The target was a thioredoxin domain-containing protein from unclassified Candidatus Saccharibacteria. Its site took in the N-terminal segment, one face of a helix, and neighbouring strands and loops.

Target sequence: MADHTKGSENNKILLIEYGDYQCPSCSGAYPNVNTLMEEYGDDVTLVFRNFPLTAIHPNARAAAAVAEAAGLQGKFWEMHDKLYVSQNDWSGLDASKRTTVFNSYAQDLGLDMDKFNADVAGKEAGQKINFDMALGKSVDVAATPTFFLNGKKLDDATSSAIVQGDLTAIKAQLDELIKK

Starting minibinder, 75 residues: QKRVNNGLSKEAAISLLDMFADYSDNPELLKELKEIIKNGISKELLEAAEKKYPATGADREFINIAYESYYHSLQ

Co-folded model of the target and the binder:
């Protein structure tokens, strides 16, 4: 149930993302969050938490389980990247076809496939996803992506700008926190 | 671990502990954490509970929730 982080572990600035691998806005934000972390990773720690919108995204929870199972073999971020980069390849598939595609991603990452298939359906992945969803709900996450900067939810304009690739507002806020 | 969720109220923290109680290997830890959160959360009480109950997996995260509630109360 531990958090997945990017950037240095002892940074004072936390950027938390609640995301859904099937969400188009999340896949839109993904490259821009990566760009942000390339520049700010020495000062800012990114935390990713699962918030699959299962009512409207039928493959989102399965994708979350795939990322968590890869994480149990030390490949969370690599699978996280694959799922977003390839979202259009699996998003519209039925359960049988999406499982085949997800297994091909795990094979490409060199995962132990017997362990991966067990862990995708396993207790640890399910508990992490359930816990992340409940935590997001308890802090009024209702849509994805939702960002928190040092515990304060980013305003809609800043979040929408990240999705669209305009990092001006978030960089200004990060620069201000770094100066302190 | 430096993961702070400043929006986690006492009520939300207790609700999460209750909701996921079945994930715990240690019901006495959960009981003590809820009492600490309800009755006067302090860093010293959390540190004492943490030392008394070695925690891994879900129980480690329940301790983290209590710390998040403590840091929220300082704001």

All structures and outcomes here were computed predictions, and none had experimental support. Each candidate added swaps to the current lead, the best binder so far. That was initially the starting design, which could not be placed reliably on the target. Residues belong to the binder unless marked as the target's.

For the binder carrying Leu16→Ser, Tyr23→Arg, Ile65→His and Glu68→Met, predicted association was disfavored relative to the current lead. Neither design had a dependable pose, so contacts could not explain why. Replacing two hydrophobic helix residues with polar ones may have loosened the binder's own packing.

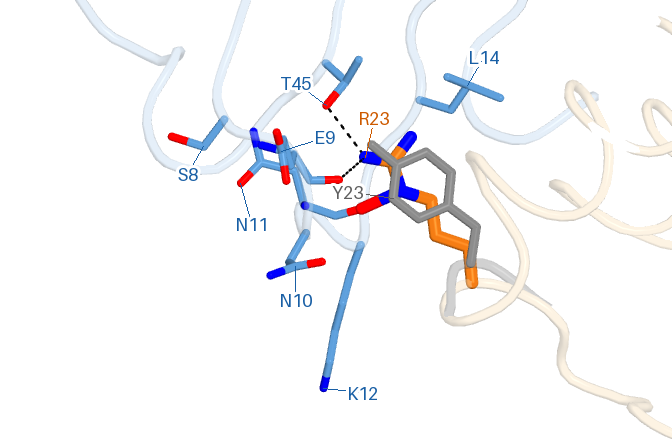
Tyr23→Arg near target Glu9, Asn11 and Lys12, with the old binder laid onto the new pose, the old side chain gray, the new one orange and target residues blue. Here and below, any dashes link polar atoms that lie close in one sampled model; only those that persist from model to model count as bonds in the text.

The Arg3→Leu, Asn6→Val, Ala12→Gly and Met19→Trp swaps were predicted to compromise affinity. Two lay in the opening loop and two in helix 1, and again no clear binding mode emerged. Glycine tends to destabilize helices, which was one possible cost.

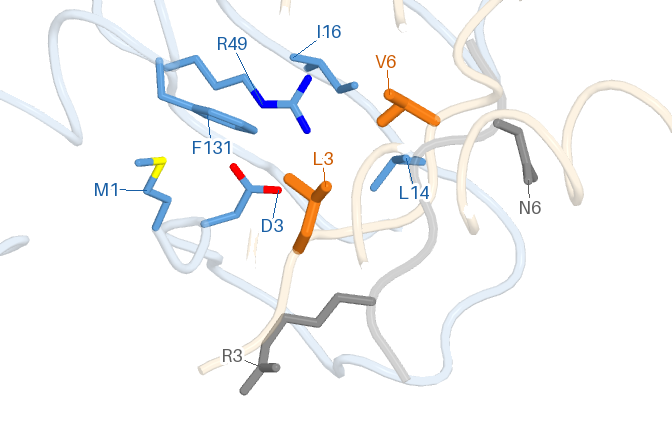
Arg3→Leu and Asn6→Val near target Leu14, Ile16 and Phe131, with the old binder laid onto the new pose.

The computed outcome of Asn6→His, Phe20→His, Glu61→Met and Ile65→Leu was no real change in binding. This candidate did adopt a defined pose: His6 hydrogen-bonded to target Asp140, while His20, Met61 and Leu65 gathered around target Phe131. Met61 also reached target Asp3 and Lys128, and Leu65 met target Leu135. Even so, the starting design remained the current lead.

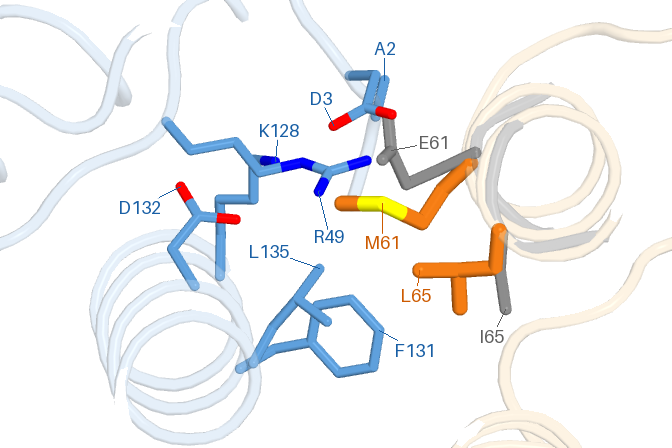
Glu61→Met and Ile65→Leu near target Asp3, Phe131 and Leu135, with the old binder laid onto the new pose.

Relative to the current lead, Glu61→Ser, Asn64→Ile, Ile65→Val and Tyr71→Leu greatly strengthened the predicted association. Helix 4, which carried all four, now had a definite seat. Ser61 hydrogen-bonded to the backbone of target Met1 and Asp3 and touched target Phe131. Ile64 rested against target Asp3, Val65 against target Leu135, and Leu71 against target Leu14 and Asn150. A small, neutral serine plausibly suited the acidic target Asp3 better than glutamate, though no swap could be credited alone. This candidate became the current lead.

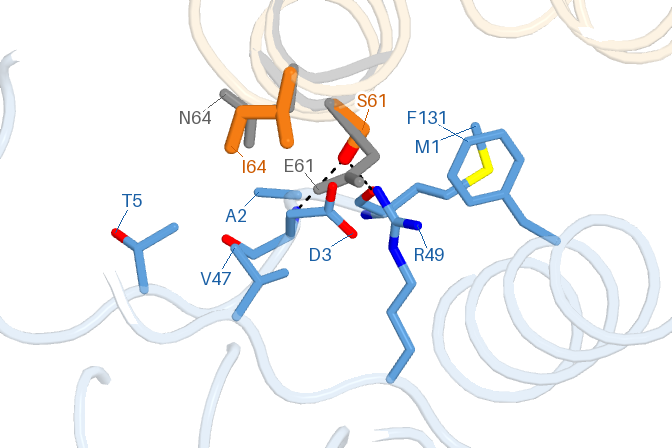
Glu61→Ser and Asn64→Ile near target Met1, Asp3 and Phe131, with the old binder laid onto the new pose.

The expected effect of Leu8→Ile, Tyr23→Ser, Lys43→Glu and Glu68→Asp was that binding got much weaker. Glu68 had lain against target Ile16 and formed a salt bridge with target Arg49. Aspartate, one carbon shorter, kept neither contact. Ile8 only grazed target Leu135 and Val139, where leucine had packed, and Ser23 lost tyrosine's hold on target Met1 and Gln127. Removing the like-charge pairing of Lys43 with target Lys12 evidently did not compensate.

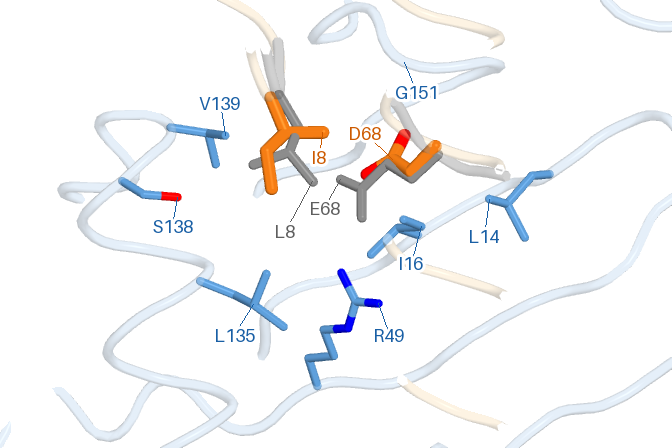
Glu68→Asp and Leu8→Ile near target Ile16, Arg49, Leu135 and Val139.

In the variant with Asn5→Ser, Tyr67→Arg, Leu71→Lys and Gln75→Lys, modelled recognition of the target was far poorer, and the pose became uncertain. Previously, Tyr67 had touched target Asn11, Leu71 had covered target Leu14, and Gln75 had leaned on target Lys152. Three added positive charges may have been unwelcome on a surface bearing both a hydrophobic patch and its own lysines.

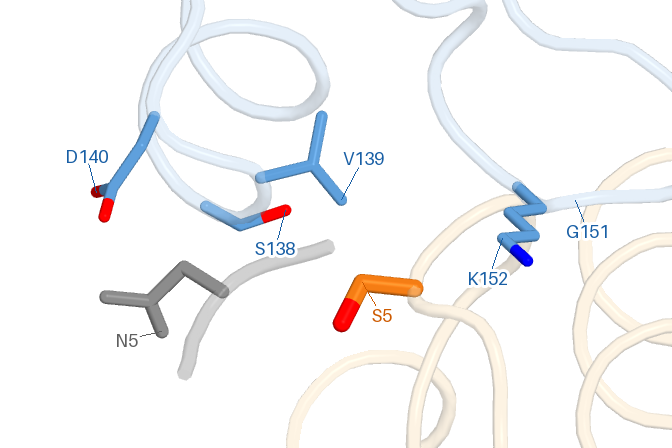
Asn5→Ser near target Ser138, Val139 and Asp140, laid onto the earlier pose.

For the binder carrying Arg3→Leu, Asn6→Asp, Phe62→Tyr and Leu71→Ala, predicted association was strongly disfavored. Ala71 still touched target Asn150 but fell short of target Leu14, and Asp6 lacked the backbone hydrogen bond that Asn6 had made with target Lys153. These seemed the likeliest costs, since Tyr62 preserved the contacts with target Met1 and Phe131 and position 3 stayed off the interface.

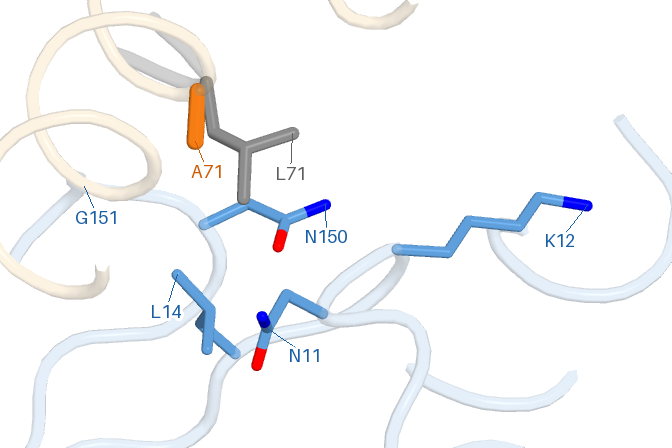
Leu71→Ala near target Lys12, Leu14 and Asn150.

The Tyr23→Leu and Lys43→Arg swaps boosted predicted affinity. On helix 3, Lys43 had held its charge close to target Lys12. Arginine still lay along that residue but also hydrogen-bonded to the backbone of target Asn10 and Asn11, a job suited to its several donor groups. Leu23 stayed against target Met1 and Gln127 without tyrosine's hydrogen bond, while Phe62 slipped off target Met1. Both swaps were carried forward.

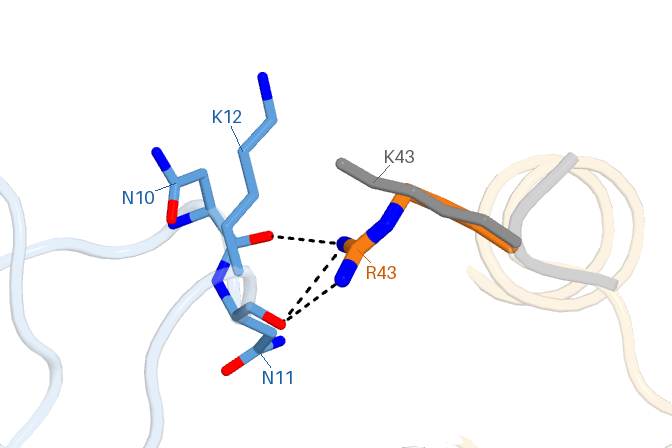
Lys43→Arg near target Asn10, Asn11 and Lys12.

The outcome of Asn5→Glu, Arg43→Lys, Glu50→Phe and Ser61→Leu was a large loss of computed binding. Leu61 added contacts with target Ala2 and Lys128 but had no hydroxyl to bond to the target backbone. Lys43 likewise gave up arginine's hydrogen bonds, and His72 lost its backbone bond to target Asn150. Glu5 and Phe50 made no lasting contact. A new salt bridge between Arg60 and target Glu9 apparently could not offset the losses.

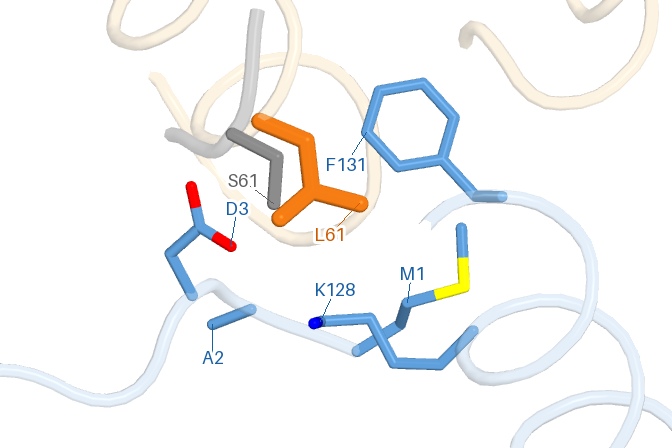
Ser61→Leu near target Met1, Asp3, Lys128 and Phe131.

Relative to the current lead, Ile64→Leu and Gln75→Trp did not appreciably alter the predicted association. Leu64 extended from target Asp3 to target Leu14 and Val47. Trp75 did what glutamine had done, bonding to the backbone of target Asn150 and resting on target Lys152. The extra contact brought no clear benefit, and neither swap was kept.

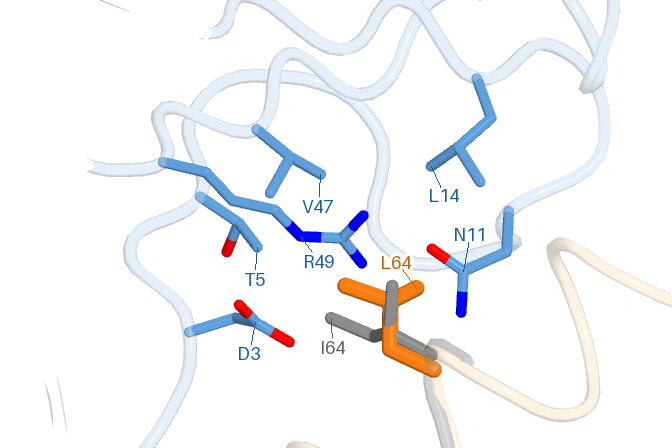
Ile64→Leu near target Asp3, Leu14 and Val47.

The expected effect of Leu8→Phe and Gln75→Arg was much weaker binding. Arg75 lost the hydrogen bond to the backbone of target Asn150 and brought a positive charge beside target Lys152. Phe8 retained leucine's partners, target Leu135 and Val139, but its bulk may have shifted the binder, as Phe20 came away from target Asn130.

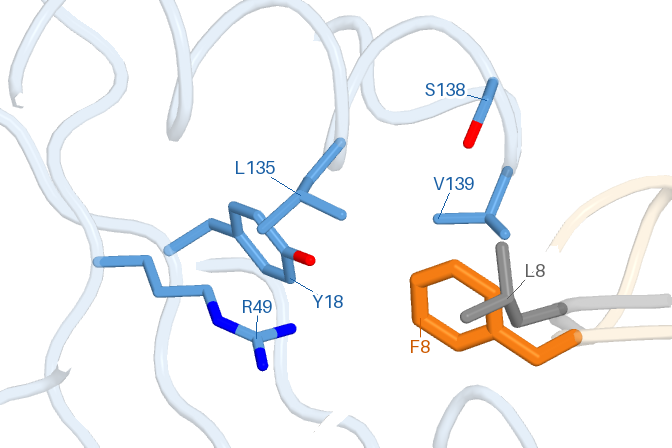
Leu8→Phe near target Leu135, Ser138 and Val139.

In the variant with Gly7→Val, Arg43→Tyr, Glu50→Gln and Arg60→His, predicted recognition was poorer. Tyr43 bonded to the backbone of target Asn10 but not target Asn11, and His72 lost a hydrogen bond to target Gly151. Those losses may have outweighed new contacts from Val7 to target Lys152 and from His60 to target Ala2 and Asp3, though the contacts alone did not settle it.

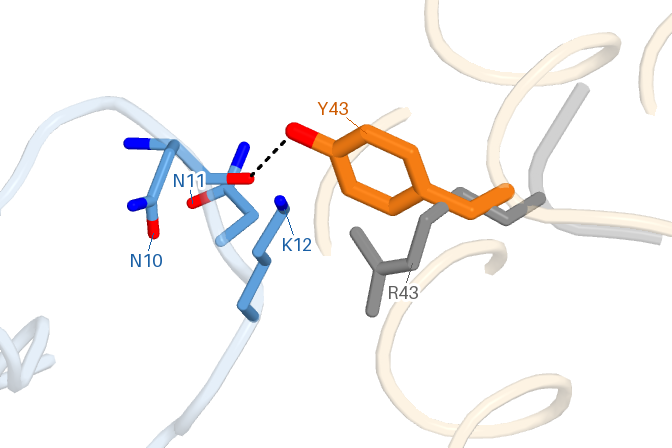
Arg43→Tyr near target Asn10, Asn11 and Lys12.

For the binder carrying Leu8→Ala, Phe20→Val, Ile64→Leu and Glu68→Ile, modelled association was heavily disfavored, with no trustworthy placement. Leu64 had been tolerated earlier, which pointed toward the other swaps. Isoleucine could not form the salt bridge with target Arg49, and the smaller Ala8 and Val20 offered less surface to the target helix, where Phe20 had covered target Asn130, Phe131 and Ala134.

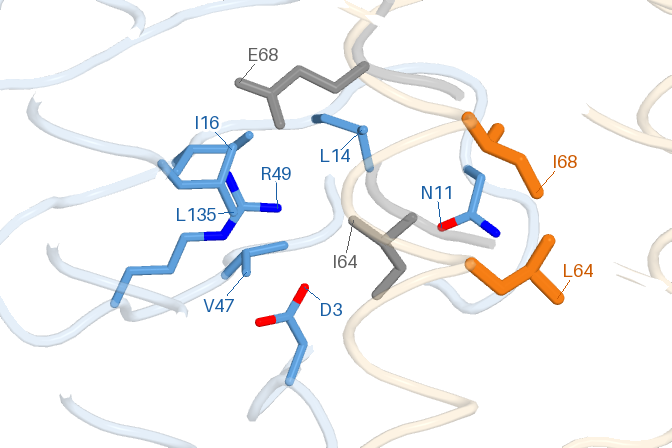
Glu68→Ile and Ile64→Leu near target Asp3, Ile16 and Arg49, laid onto the earlier pose.

The Leu8→Met, Phe20→Val, Glu68→Leu and Leu71→Ile swaps severely compromised predicted affinity, again leaving the pose unresolved. All four replaced interface residues. As in the previous candidate, the ring at position 20 and the acid facing target Arg49 were both gone, suggesting that hydrophobicity alone could not stand in for shape and charge.

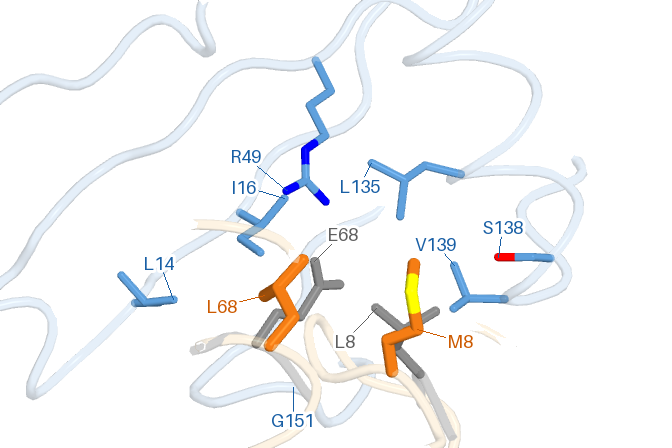
Glu68→Leu and Leu8→Met near target Ile16, Arg49 and Leu135, laid onto the earlier pose.

The outcome of Val4→Ser, Asn5→Glu, Ser9→Thr and Ser69→Val was a gain in predicted binding. None of the new residues touched the target consistently, so direct contacts did not explain it. Elsewhere, Leu71 picked up target Lys12, and His72 gained packing against target Lys152 while losing its hydrogen bond to target Gly151. The opening loop or helix 4 may have settled differently. This candidate became the current lead.

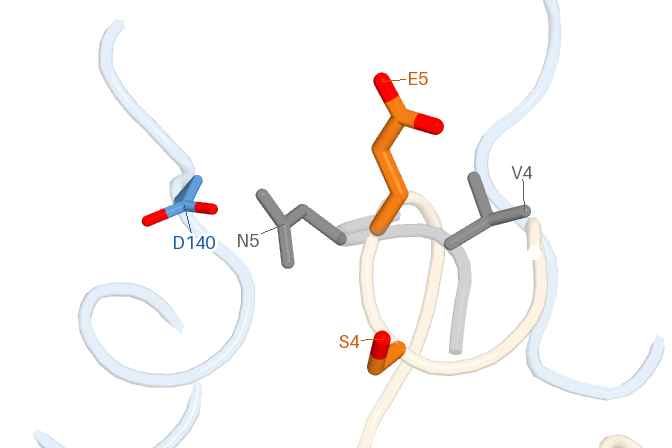
Asn5→Glu and Val4→Ser, shown with target Asp140.

Relative to the current lead, Leu8→Glu, Phe20→Tyr, Leu23→Phe and Ala58→Lys sharply weakened the computed association. Glu8 left target Leu135 and Val139, as might be expected of a charge facing a hydrophobic patch, and nearby Asn6 lost its backbone bond to target Lys153. Phe23 and Lys58 both lost touch with target Met1. Tyr20 reached that residue and bonded to the backbone of target Asn130, without rescuing the candidate.

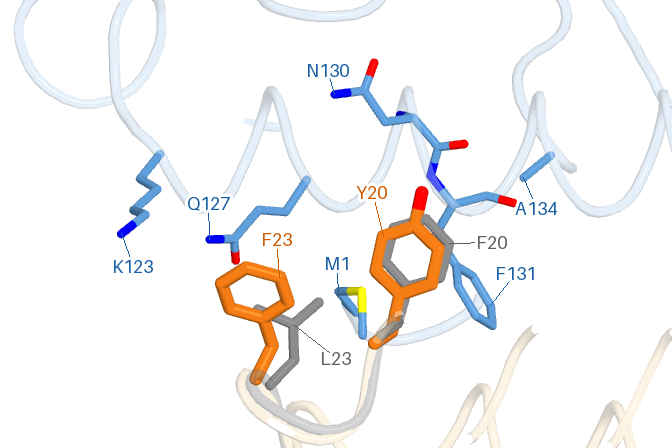
Phe20→Tyr and Leu23→Phe near target Met1, Gln127, Asn130 and Phe131.

The predicted effect of Ala58→Val and Glu68→Tyr was that binding got far weaker, and no reliable pose remained. Tyrosine removed the charge that had paired with target Arg49 and put a bulky ring where glutamate had met target Ile16. That fitted the earlier losses involving position 68, although valine could also have crowded target Met1, where Ala58 had sat.

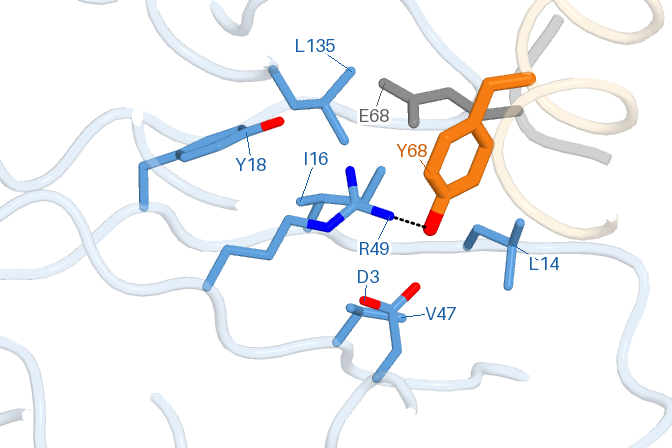
Glu68→Tyr near target Ile16, Tyr18 and Arg49, laid onto the earlier pose.

In the variant with Ser61→Ile, Ile64→Asn, Leu71→Phe and His72→Leu, modelled recognition was much poorer. Ile61, like leucine before it, traded serine's hydrogen bonds for broader packing. Leu72 only brushed target Asn150 and Gly151, losing the backbone bond to the former, and Val65 parted from target Leu135. New contacts from Asn64 to target Asp3 and from Phe71 to target Asn11 seemed too little in return.

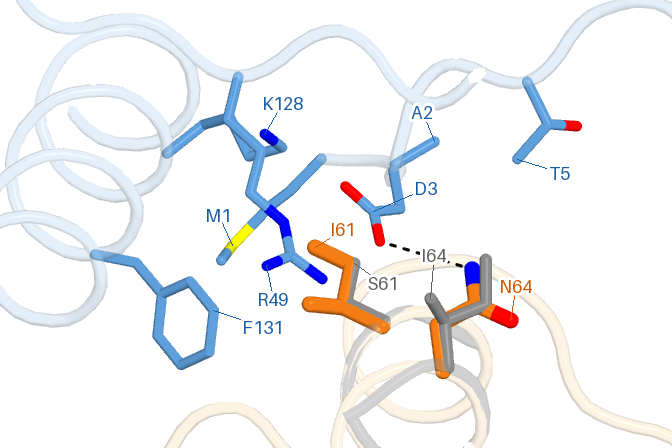
Ser61→Ile and Ile64→Asn near target Met1, Asp3 and Phe131.

The best design overall combined Val4→Ser, Asn5→Glu, Ser9→Thr, Tyr23→Leu, Lys43→Arg, Glu61→Ser, Asn64→Ile, Ile65→Val, Ser69→Val and Tyr71→Leu. It had a confidently modelled interface and was predicted to bind far better than the start.

Final sequence: QKRSENGLTKEAAISLLDMFADLSDNPELLKELKEIIKNGISRELLEAAEKKYPATGADRSFIIVAYEVYLHSLQ

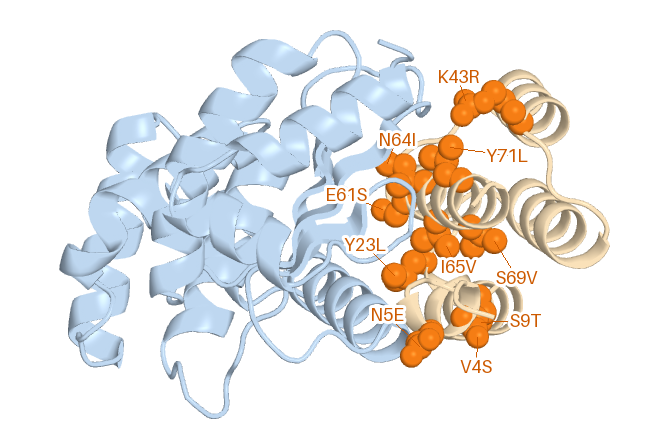
The whole final complex, with the target pale blue, the binder pale orange and side chains that differ from the start as orange spheres.

Because swaps always came in groups, preferences at single positions remained inferences. The predictions favored an interface built on helix 4, with a small hydrogen-bonding serine at 61 for the target's N-terminal backbone, a glutamate at 68 long enough to reach target Arg49, and a leucine at 71 over target Leu14. Aliphatic residues suited 64 and 65, with either isoleucine or leucine accepted at 64. Along the target helix, the favored side chains were hydrophobic: Leu8, Leu16, Phe20 and Leu23. The target's loops were held through hydrogen bonds to their backbone, from Arg43 and Gln75 and from the main chain of Asn6 and His72.

The predictions disfavored candidates that shortened or neutralized Glu68, replaced Leu8 or Leu71 even conservatively, shrank Phe20 to valine, put a bulky hydrophobic residue in place of Ser61, or added positive charge near the binder's C-terminus. Extra packing was generally a poor trade when it cost hydrogen bonds to the target backbone.